The target was a bacterial GFA family protein.

Target sequence: MATFQEIKGSCFCGANQFAITEPAVDTHHCHCSICRRLQGAAFVTLSIFPKSGFGWTKGGDLQRFSSSDQVHRNRCKNCGSPLTINLDALPDLVAISRACIDPAADTGHPDETLRHAFWPDRVPWLELNDNVRKAAGFDK

Starting minibinder sequence: NRLKEGEAIVDELLEELKKLVKKADVASEEEIEKYEKAVSKMEKTLDKISKEAEAVEENLEEKIALLPMIFYAQDLIREIREKLRRKKQ

Computed backbone of the complex, before any changes:
């Protein structure tokens, strides 16, 4: 039986470091305007993990910005790296900025979850020619 | 089912909110109150759907598909209100 290999990540400065011991339930490229503006990027890759498999190995006292009553976006207080997103309505899950996870790591997400979410909201100045599924909304 | 009905409504609201974000940038004084009322009405609908979705214990996959759309819509509402508030100053 294959077991999930522990994966690690951190903010840019290393003040916050984490480990993940359970596979992601979802990975997607988010093109929504909120994610683009809050992270200063053309799109944001997020992997969603069970909180039960997520732990801080260093730090973990983050700068929180609540973009709405339900959505809490957390970043490093020192370097500003966006690290996690918590959803009050999904309290057992944590979304993690894929860019802050070891780039070689296998997140273990089911293959069918990978997609460009909110594809119509993508910026016009970046051309993407991958074979990854494009969804009009979050999943479809 | 109830989650799929909510999804269709949220999808329509999200499209309306995206249009309203752009309209809020150029809102006239006469339009501000109109857009504030529209946002408040959409917010009430979103809150009802969000509460119904949170109460559902089954169909986690459908719940995961719906909630981020609701949350995007709520974030857009906050953005619209900030734009309108600035125009009132």
């Amino acid at each position: 039986m294959a077991t999930f290999q522990e994966i690690k990540g951190s903010c840019f400065c290393g003040a916050n470091q984490f480990a993940i011991t359970e596979p992601a339930v979802d990975t997607h490229h988010c093109h929504c305007s909120i994610c683009r503006r809050l992270q200063g990027a053309a799109f944001v890759t997020l992997s969603i993990f069970p909180k039960s498999g997520f732990g801080w190995t260093k730090g973990g006292d983050l700068q929180r910005f609540s973009s709405s009553d339900q959505v809490h976006r957390n970043r490093c207080k020192n370097c500003g790296s966006p690290l996690t997103i918590n959803l009050d309505a999904l309290p057992d899950l944590v979304a993690i900025s894929r860019a802050c996870i070891d780039p070689a790591a296998d997140t273990g997400h089911p293959d069918e979850t990978l997609r460009h979410a909110f594809w119509p909201d993508r910026v016009p100045w970046l051309e993407l020619n991958d074979n990854v599924r494009k969804a009009a909304g979050f999943d479809k | 089912n109830r989650l799929k009905e909510g999804e269709a409504i949220v999808d329509e609201l999200l499209e309306e909110l995206k249009k309203l974000v752009k309209k809020a940038d150029v809102a006239s004084e006469e339009e501000i109150e109109k857009y504030e009322k529209a946002v408040s009405k959409m917010e009430k609908t979103l809150d009802k759907i969000s509460k119904e979705a949170e109460a559902v214990e089954e169909n986690l996959e459908e719940k995961i598909a719906l909630l981020p759309m609701i949350f995007y819509a709520q974030d857009l509402i906050r953005e619209i209100r900030e734009k309108l508030r600035r125009k009132k100053q």

All structures and binding effects described here were inferred by computation, and none was observed experimentally.

## Variant 1: S50M/P68M

Ser50, in the binder's second helix, had no steady contact with the target, while Pro68, in the third, rested against target Phe138. Due to S50M/P68M, the predicted interaction was greatly reinforced, and this variant became the working design.

Met50 reached target Gln70, and Met68 kept the Phe138 contact. The binder's Ile64, Ala65 and Phe71 gained contacts with target Leu90, Phe138 and Ala89, respectively. Longer nonpolar side chains and the removal of a helix-straining proline may both have helped, but their contributions could not be separated.

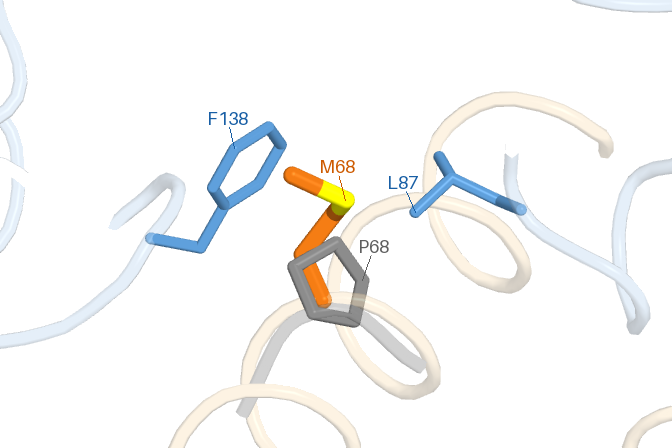
P68M near target Leu87 and Phe138, with the old side chain in gray, the new one in orange and target residues in blue. Dashes in these pictures mark polar contacts in a single prediction; a bond that most other predictions lack is treated as absent in the text.

## Variant 2: F71L

Phe71, in the binder's third helix, lay against target Gln70, Val71, Leu87 and Ala89. Seemingly, the F71L variant's predicted affinity was lower than that of the working design, so Phe71 stayed.

Leucine still touched target Gln70 and Val71 but lost Leu87 and Ala89. The broad aromatic ring probably spanned this largely nonpolar patch in a way the smaller side chain could not.

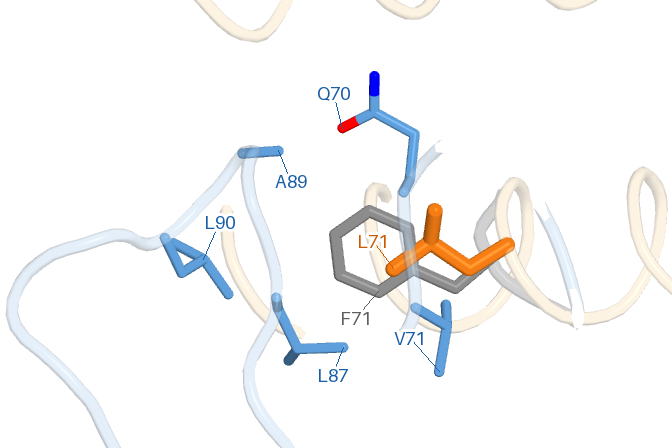
F71L with target Gln70, Val71, Leu87, Ala89 and Leu90.

## Variant 3: I64F

The binder's Ile64, early in the third helix, nestled among target Leu90, Leu93 and Phe138. Our calculations indicated that I64F strongly disfavored complex formation, and it was discarded.

The ring exchanged target Leu93 for Ile48, while the binder's Glu54 and Leu67 both lost target Ala89. Although suitably hydrophobic, phenylalanine may have been too bulky to fit without displacing neighboring parts of the binder.

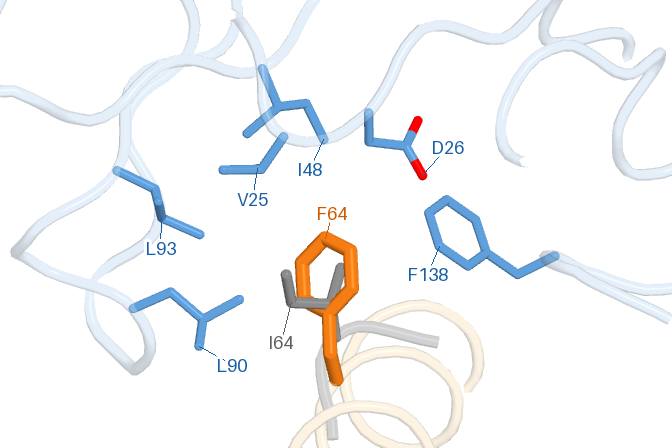
I64F among target Val25, Asp26, Ile48, Leu90, Leu93 and Phe138.

## Variant 4: M50P/L67I

The binder's Met50 touched target Gln70, and its Leu67 met the target loop residues Ala89 and Leu90. With M50P/L67I, the modelled interaction was severely undermined, and neither mutation was kept.

Pro50 made no steady contact, whereas Ile67 retained both partners. The binder's Glu54 and Phe71 lost target Ala89, and its Arg78 lost a hydrogen bond to the backbone of target Ser66. Proline may have distorted the second helix, though a cost from isoleucine's branching could not be excluded.

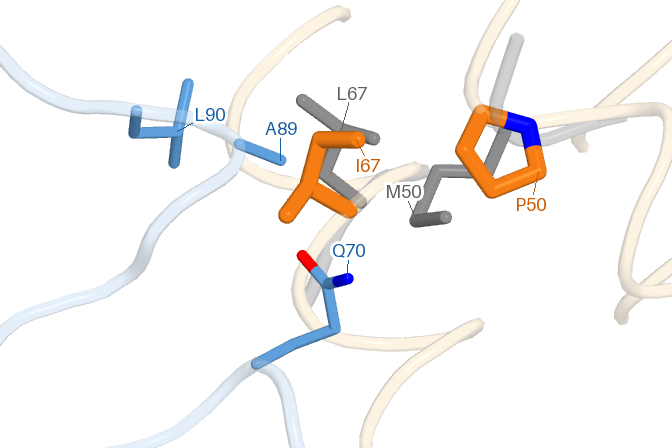
M50P/L67I beside target Gln70, Ala89 and Leu90.

## Variant 5: E61N/A65L

In the binder's third helix, Glu61 had no lasting partner, and Ala65 sat against target Phe138. The E61N/A65L variant's computed affinity appeared far lower than that of the working design, which was retained.

Asn61 remained unengaged, while Leu65 touched target Asp139 as well as Phe138. A larger nonpolar group may have crowded this loop and its carboxylate, although the accompanying mutation left the attribution uncertain.

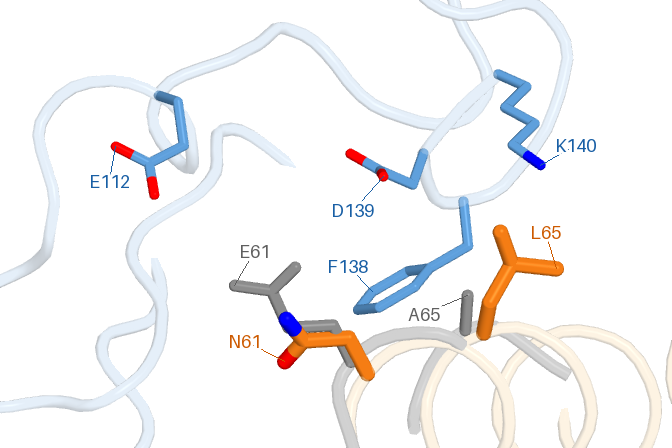
E61N/A65L with target Glu112, Phe138, Asp139 and Lys140.

## Variant 6: E61D

The binder's Glu61, which had no steady target contact, was next shortened with its charge preserved. Our calculations indicated that E61D was roughly neutral toward complex formation, and it was not adopted.

Asp61 likewise found no partner, which probably explained why side-chain length mattered so little.

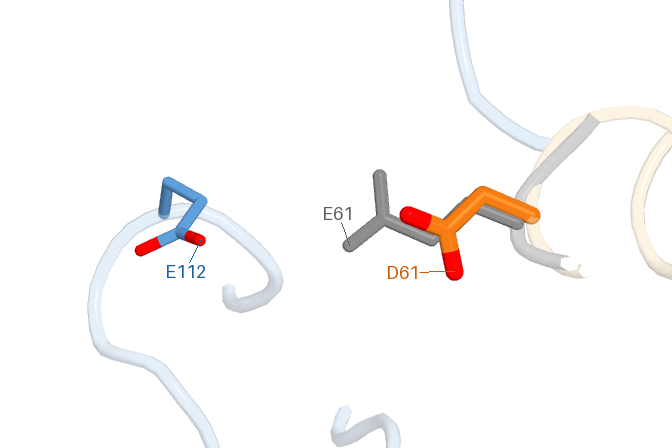
E61D and target Glu112.

## Variant 7: Y72I

Tyr72, midway along the binder's third helix, contacted target Cys32, Ile34, Phe118 and Asp121. It also formed hydrogen bonds with Asp121 and with both the side chain and backbone of target Ser33. Due to Y72I, the predicted interaction was badly weakened, and tyrosine was retained.

Isoleucine preserved the contacts with target Cys32, Ile34 and Phe118 but none of the hydrogen bonds. The binder's Lys18 also stopped resting against target Asp121, and its Phe71 lost target Ala89. Hydrophobic contact alone appeared insufficient at a site that also offered polar partners.

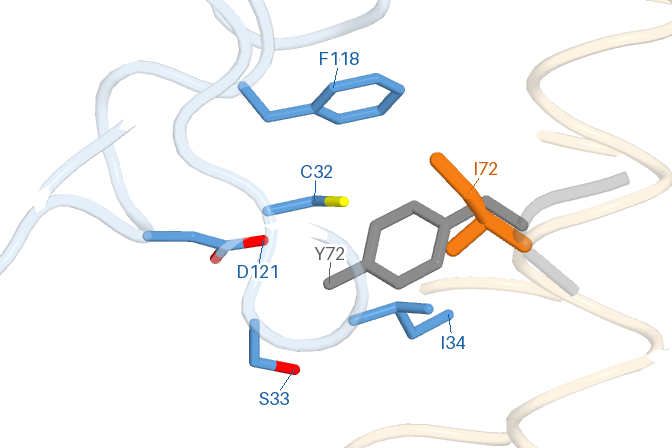
Y72I amid target Cys32, Ser33, Ile34, Phe118 and Asp121.

## Variant 8: Y72N

The same binder tyrosine, with its ring contacts and its hydrogen bonds to target Ser33 and Asp121, was then replaced by a small polar residue. Relative to the working design, the Y72N variant's predicted affinity was far lower, and it too was set aside.

Asn72 touched only target Phe118. The binder's Met69 gained target Gly137 and Phe138, but its Asp75 lost a hydrogen bond to target Ser67, and Lys18 and Phe71 lost the same contacts as with Y72I. Together, these variants suggested that the site needed both the ring's reach and the hydroxyl at its tip.

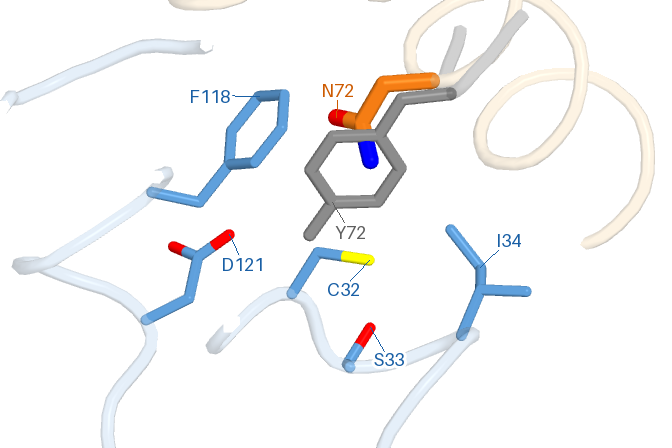
Y72N amid target Cys32, Ser33, Ile34, Phe118 and Asp121.

## Variant 9: K18N/A65Q

Lys18, in the binder's first helix, formed a salt bridge with target Asp121, while the binder's Ala65 adjoined target Phe138. Our calculations indicated that K18N/A65Q strongly disfavored complex formation, so the pair was dropped.

Asn18 lost touch with the target. Gln65 kept target Phe138 and hydrogen-bonded to the Asp139 backbone, and the binder's Glu7 paired with target Lys140. However, the binder's Met69 lost target Phe118, its Tyr72 lost the target Ser33 backbone, and its Asp75 loosened against target Ser67. The missing Lys18 salt bridge, crowding at position 65, or both could have been responsible.

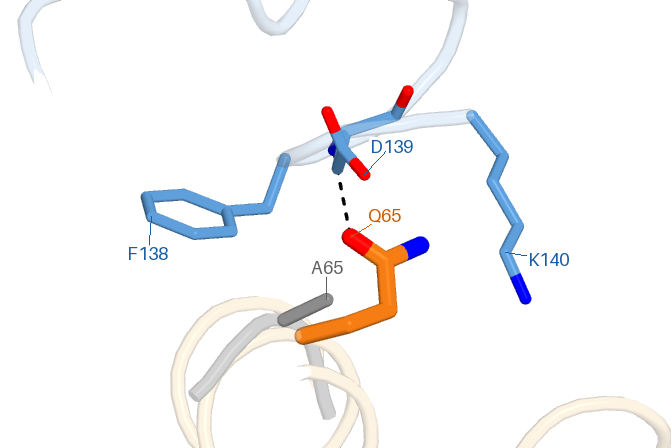
A65Q alongside target Phe138, Asp139 and Lys140.

## Variant 10: R78T

Arg78, late in the binder's third helix, leaned on target Ser67 and hydrogen-bonded to the backbone of target Ser66. Due to R78T, the predicted interaction was reinforced, and the mutation joined S50M/P68M in the working design.

Thr78 stayed against target Ser67 and bonded to that residue's backbone instead, while the binder's Gln74 gained target Gln70. A short hydroxyl-bearing side chain may have met this strand with less loss of freedom than a long, flexible arginine.

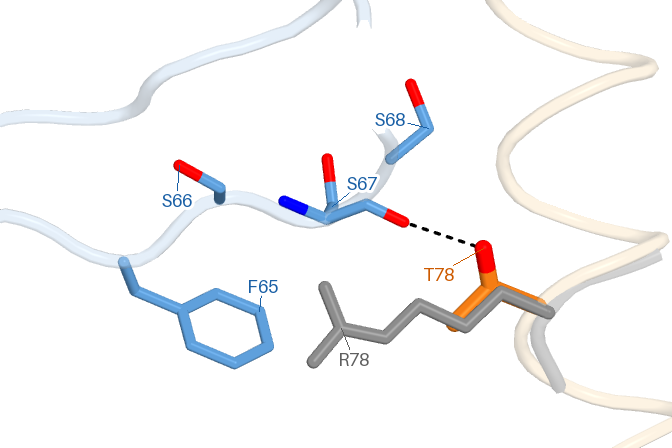
R78T next to target Phe65, Ser66, Ser67 and Ser68.

## Variant 11: A65V/L76I

In the binder's third helix, Ala65 met target Phe138, and Leu76 only grazed target Ser33 and Ile34. Seemingly, the A65V/L76I variant's modelled affinity was far below that of the updated working design, and neither change was carried forward.

Val65 extended to target Asp139, while Ile76 had no steady contact. The binder's Met50, Met69 and Phe71 lost target Ala89, Phe118 and Leu90, respectively. Both new residues branch close to the backbone, which helices tolerate less well, so either might have disturbed the fit.

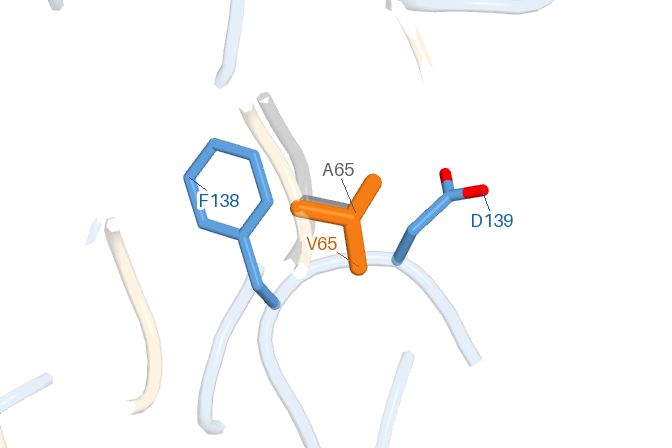
A65V beside target Phe138 and Asp139.

## Variant 12: I64L

The binder's Ile64, in contact with target Leu90, Leu93 and Phe138, was exchanged for its isomer. Our calculations indicated that I64L was approximately neutral toward complex formation, leaving the working design unchanged.

Leu64 kept target Phe138 but traded Leu90 and Leu93 for Asp26 and Ile48, and the binder's Lys83 came near the like-charged target Arg37. Considered alongside I64F, this suggested that moderate size mattered more here than the exact partners.

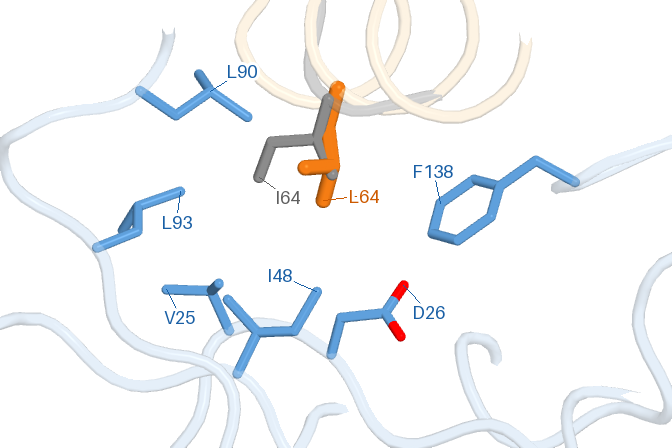
I64L among target Val25, Asp26, Ile48, Leu90, Leu93 and Phe138.

## Variant 13: M68L

Met68, in the binder's third helix, lay against target Phe138. With M68L, the computed interaction was undermined, and methionine was kept.

Leu68 touched the same residue, so the contacts did not explain the decline. Methionine's flexible, unbranched chain may simply have conformed better to the aromatic ring.

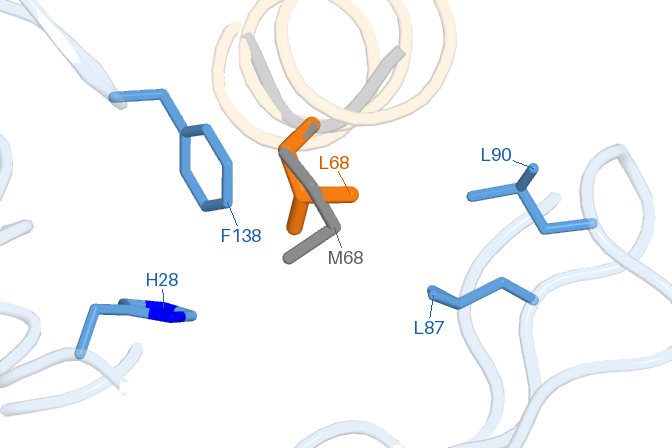
M68L with target His28, Leu87, Leu90 and Phe138.

## Variant 14: E31D/E61D

Neither Glu31, in the binder's second helix, nor Glu61, in its third, engaged the target steadily. The E31D/E61D variant's predicted affinity appeared about the same as that of the working design, which it did not replace.

Both aspartates also lacked partners, as might be expected of conservative changes outside the contact surface.

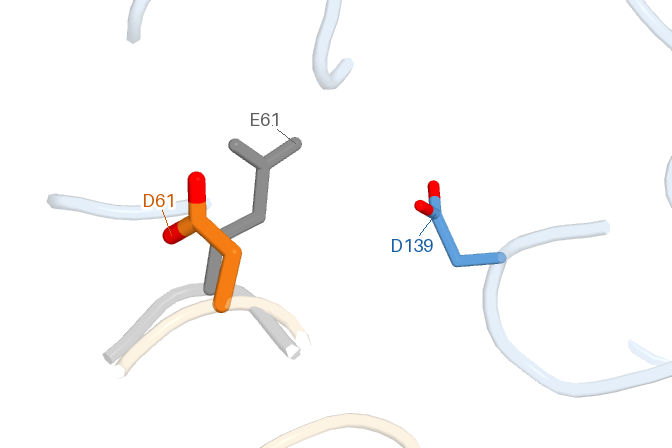
E61D and target Asp139.

## Variant 15: I64P

The binder's Ile64, which met target Leu90, Leu93 and Phe138, was next changed to proline. Our calculations indicated that I64P strongly disfavored complex formation, and isoleucine remained.

Pro64 held no steady contact. The binder's Met68 gained target Leu87 and its Met69 gained target Gly137 and Phe138, while its Met50 and Phe71 lost target Ala89 and Leu90, respectively. Proline probably left the hydrophobic patch unfilled and, lacking a backbone NH, may also have perturbed the helix.

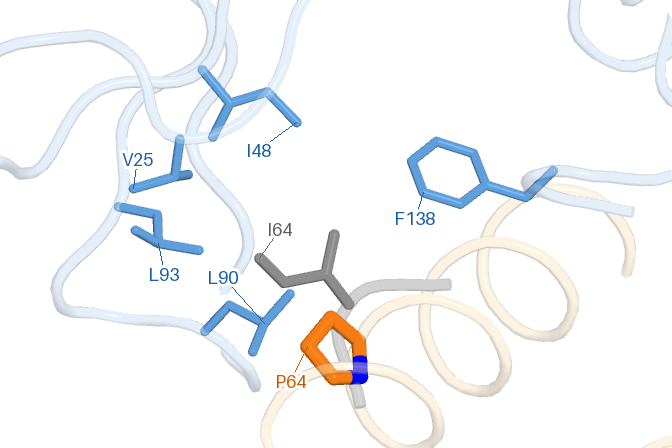
I64P among target Val25, Ile48, Leu90, Leu93 and Phe138.

## Variant 16: E79A

Glu79, late in the binder's third helix, formed a salt bridge with target Arg37. After E79A, the predicted interaction was essentially undisturbed, and the mutation was not taken up.

The bridge disappeared, while the binder's Asp75 gained hydrogen bonds to the side chain and backbone of target Ser68. Either these compensated, or the ion pair had contributed little, as is common when water competes for the charges.

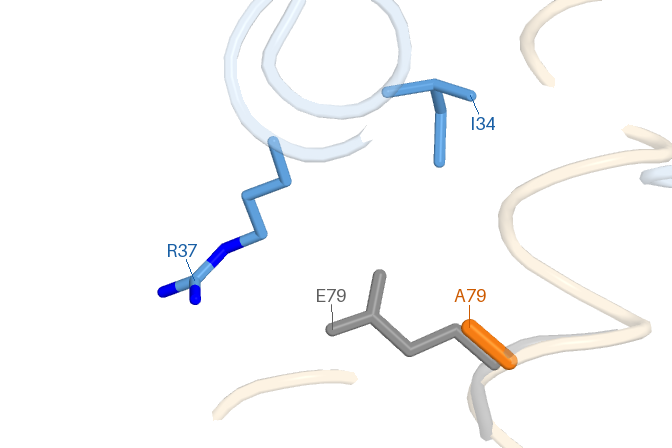
E79A near target Ile34 and Arg37.

## Variant 17: L76F

Leu76, in the binder's third helix, made only glancing contact with target Ser33 and Ile34. Seemingly, the L76F variant's computed affinity was much lower than that of the working design, so leucine stayed.

Phe76 merely brushed target Ser33, while the binder's Met50, Phe71 and Gln74 lost target Ala89, Leu90 and Gln70, respectively. Local contacts explained little, but these distant losses, partly shared with A65V/L76I, suggested that leucine's shape helped position the binder.

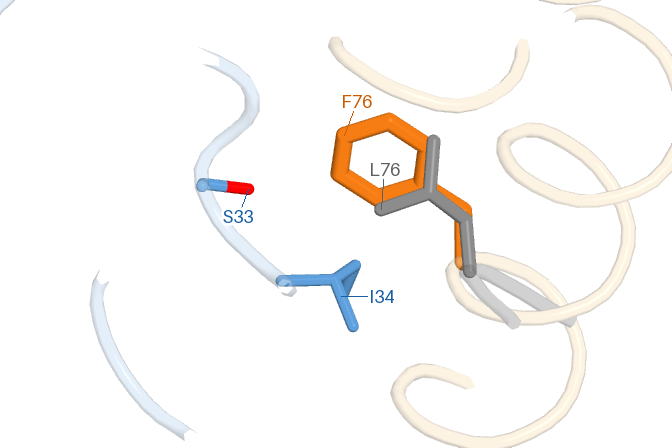
L76F by target Ser33 and Ile34.

## Variant 18: A65I

The binder's Ala65, adjacent to target Phe138, was now mutated alone. Our calculations indicated that A65I disfavored complex formation, and it was discarded.

Ile65 kept target Phe138 and reached Asp139, as leucine, glutamine and valine had. This isolated change supported the inference that larger residues crowded the loop, although it did not establish their share of the greater declines in the double mutants.

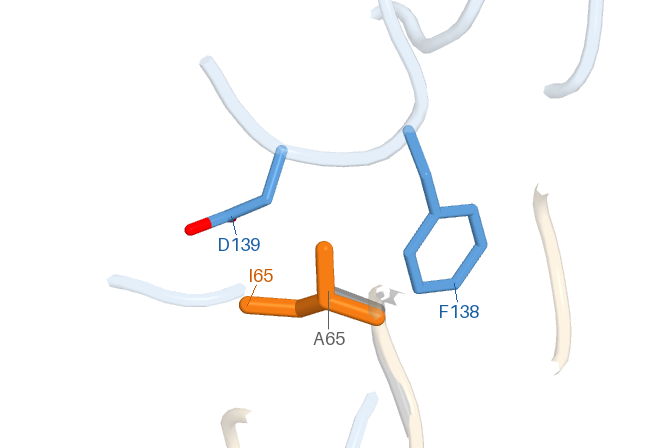
A65I beside target Phe138 and Asp139.

## Variant 19: K34E/E54K

In the binder's second helix, Lys34 had no steady target contact, and Glu54 rested on target Ala89. With K34E/E54K, the modelled interaction was largely undisturbed, and the working design stood.

Glu34 remained unengaged, and Lys54 kept the Ala89 contact. That contact probably relied on the hydrocarbon stem common to glutamate and lysine rather than on charge.

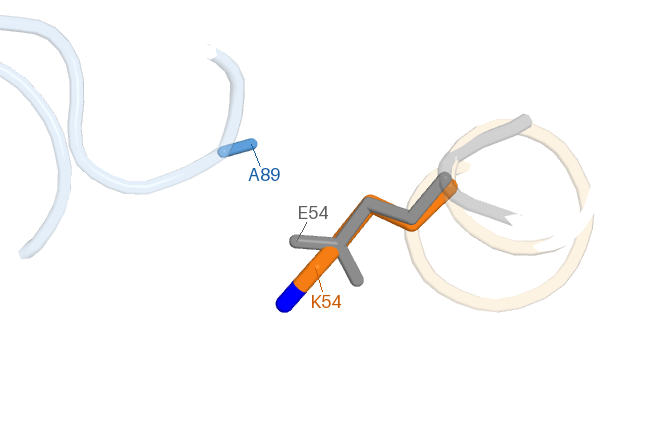
E54K against target Ala89.

## The final design and the target's preferences

The best design overall carried S50M/P68M/R78T. It had a confidently modelled interface and was predicted to bind far better than the starting design.

Final sequence: NRLKEGEAIVDELLEELKKLVKKADVASEEEIEKYEKAVSKMEKTLDKIMKEAEAVEENLEEKIALLMMIFYAQDLITEIREKLRRKKQ

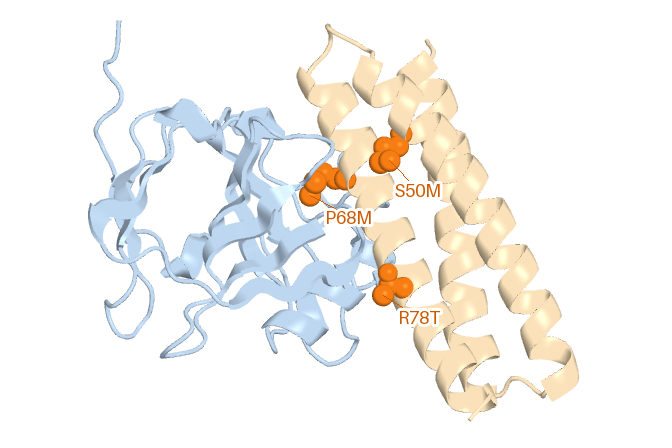
The final complex, with the target in pale blue, the binder in pale orange and side chains that differ from the start as orange spheres.

The predictions favored an interface carried mainly by the binder's third helix. Position 72 called for tyrosine, combining ring contacts with hydrogen bonds to target Ser33 and Asp121, and position 71 for phenylalanine across target Val71, Leu87 and Ala89. Around target Phe138, the preference was for a medium aliphatic residue at 64, alanine at 65 and methionine at 68. Threonine outperformed arginine at 78, beside target Ser67, and leucine was favored at 76 despite its faint contact.

The binder's Met50, Leu67 and Lys18 contributed contacts but were changed only in pairs, and its Asp75, which bridged to target Arg73, was never varied. Their individual importance therefore remained uncertain. The changes at binder positions 31, 34 and 54, aspartate at 61 and alanine at 79 made little predicted difference.

The predictions argued against phenylalanine at binder positions 64 or 76, proline at 64, enlargement at 65, leucine at 68, and smaller replacements for the aromatic residues at 71 and 72.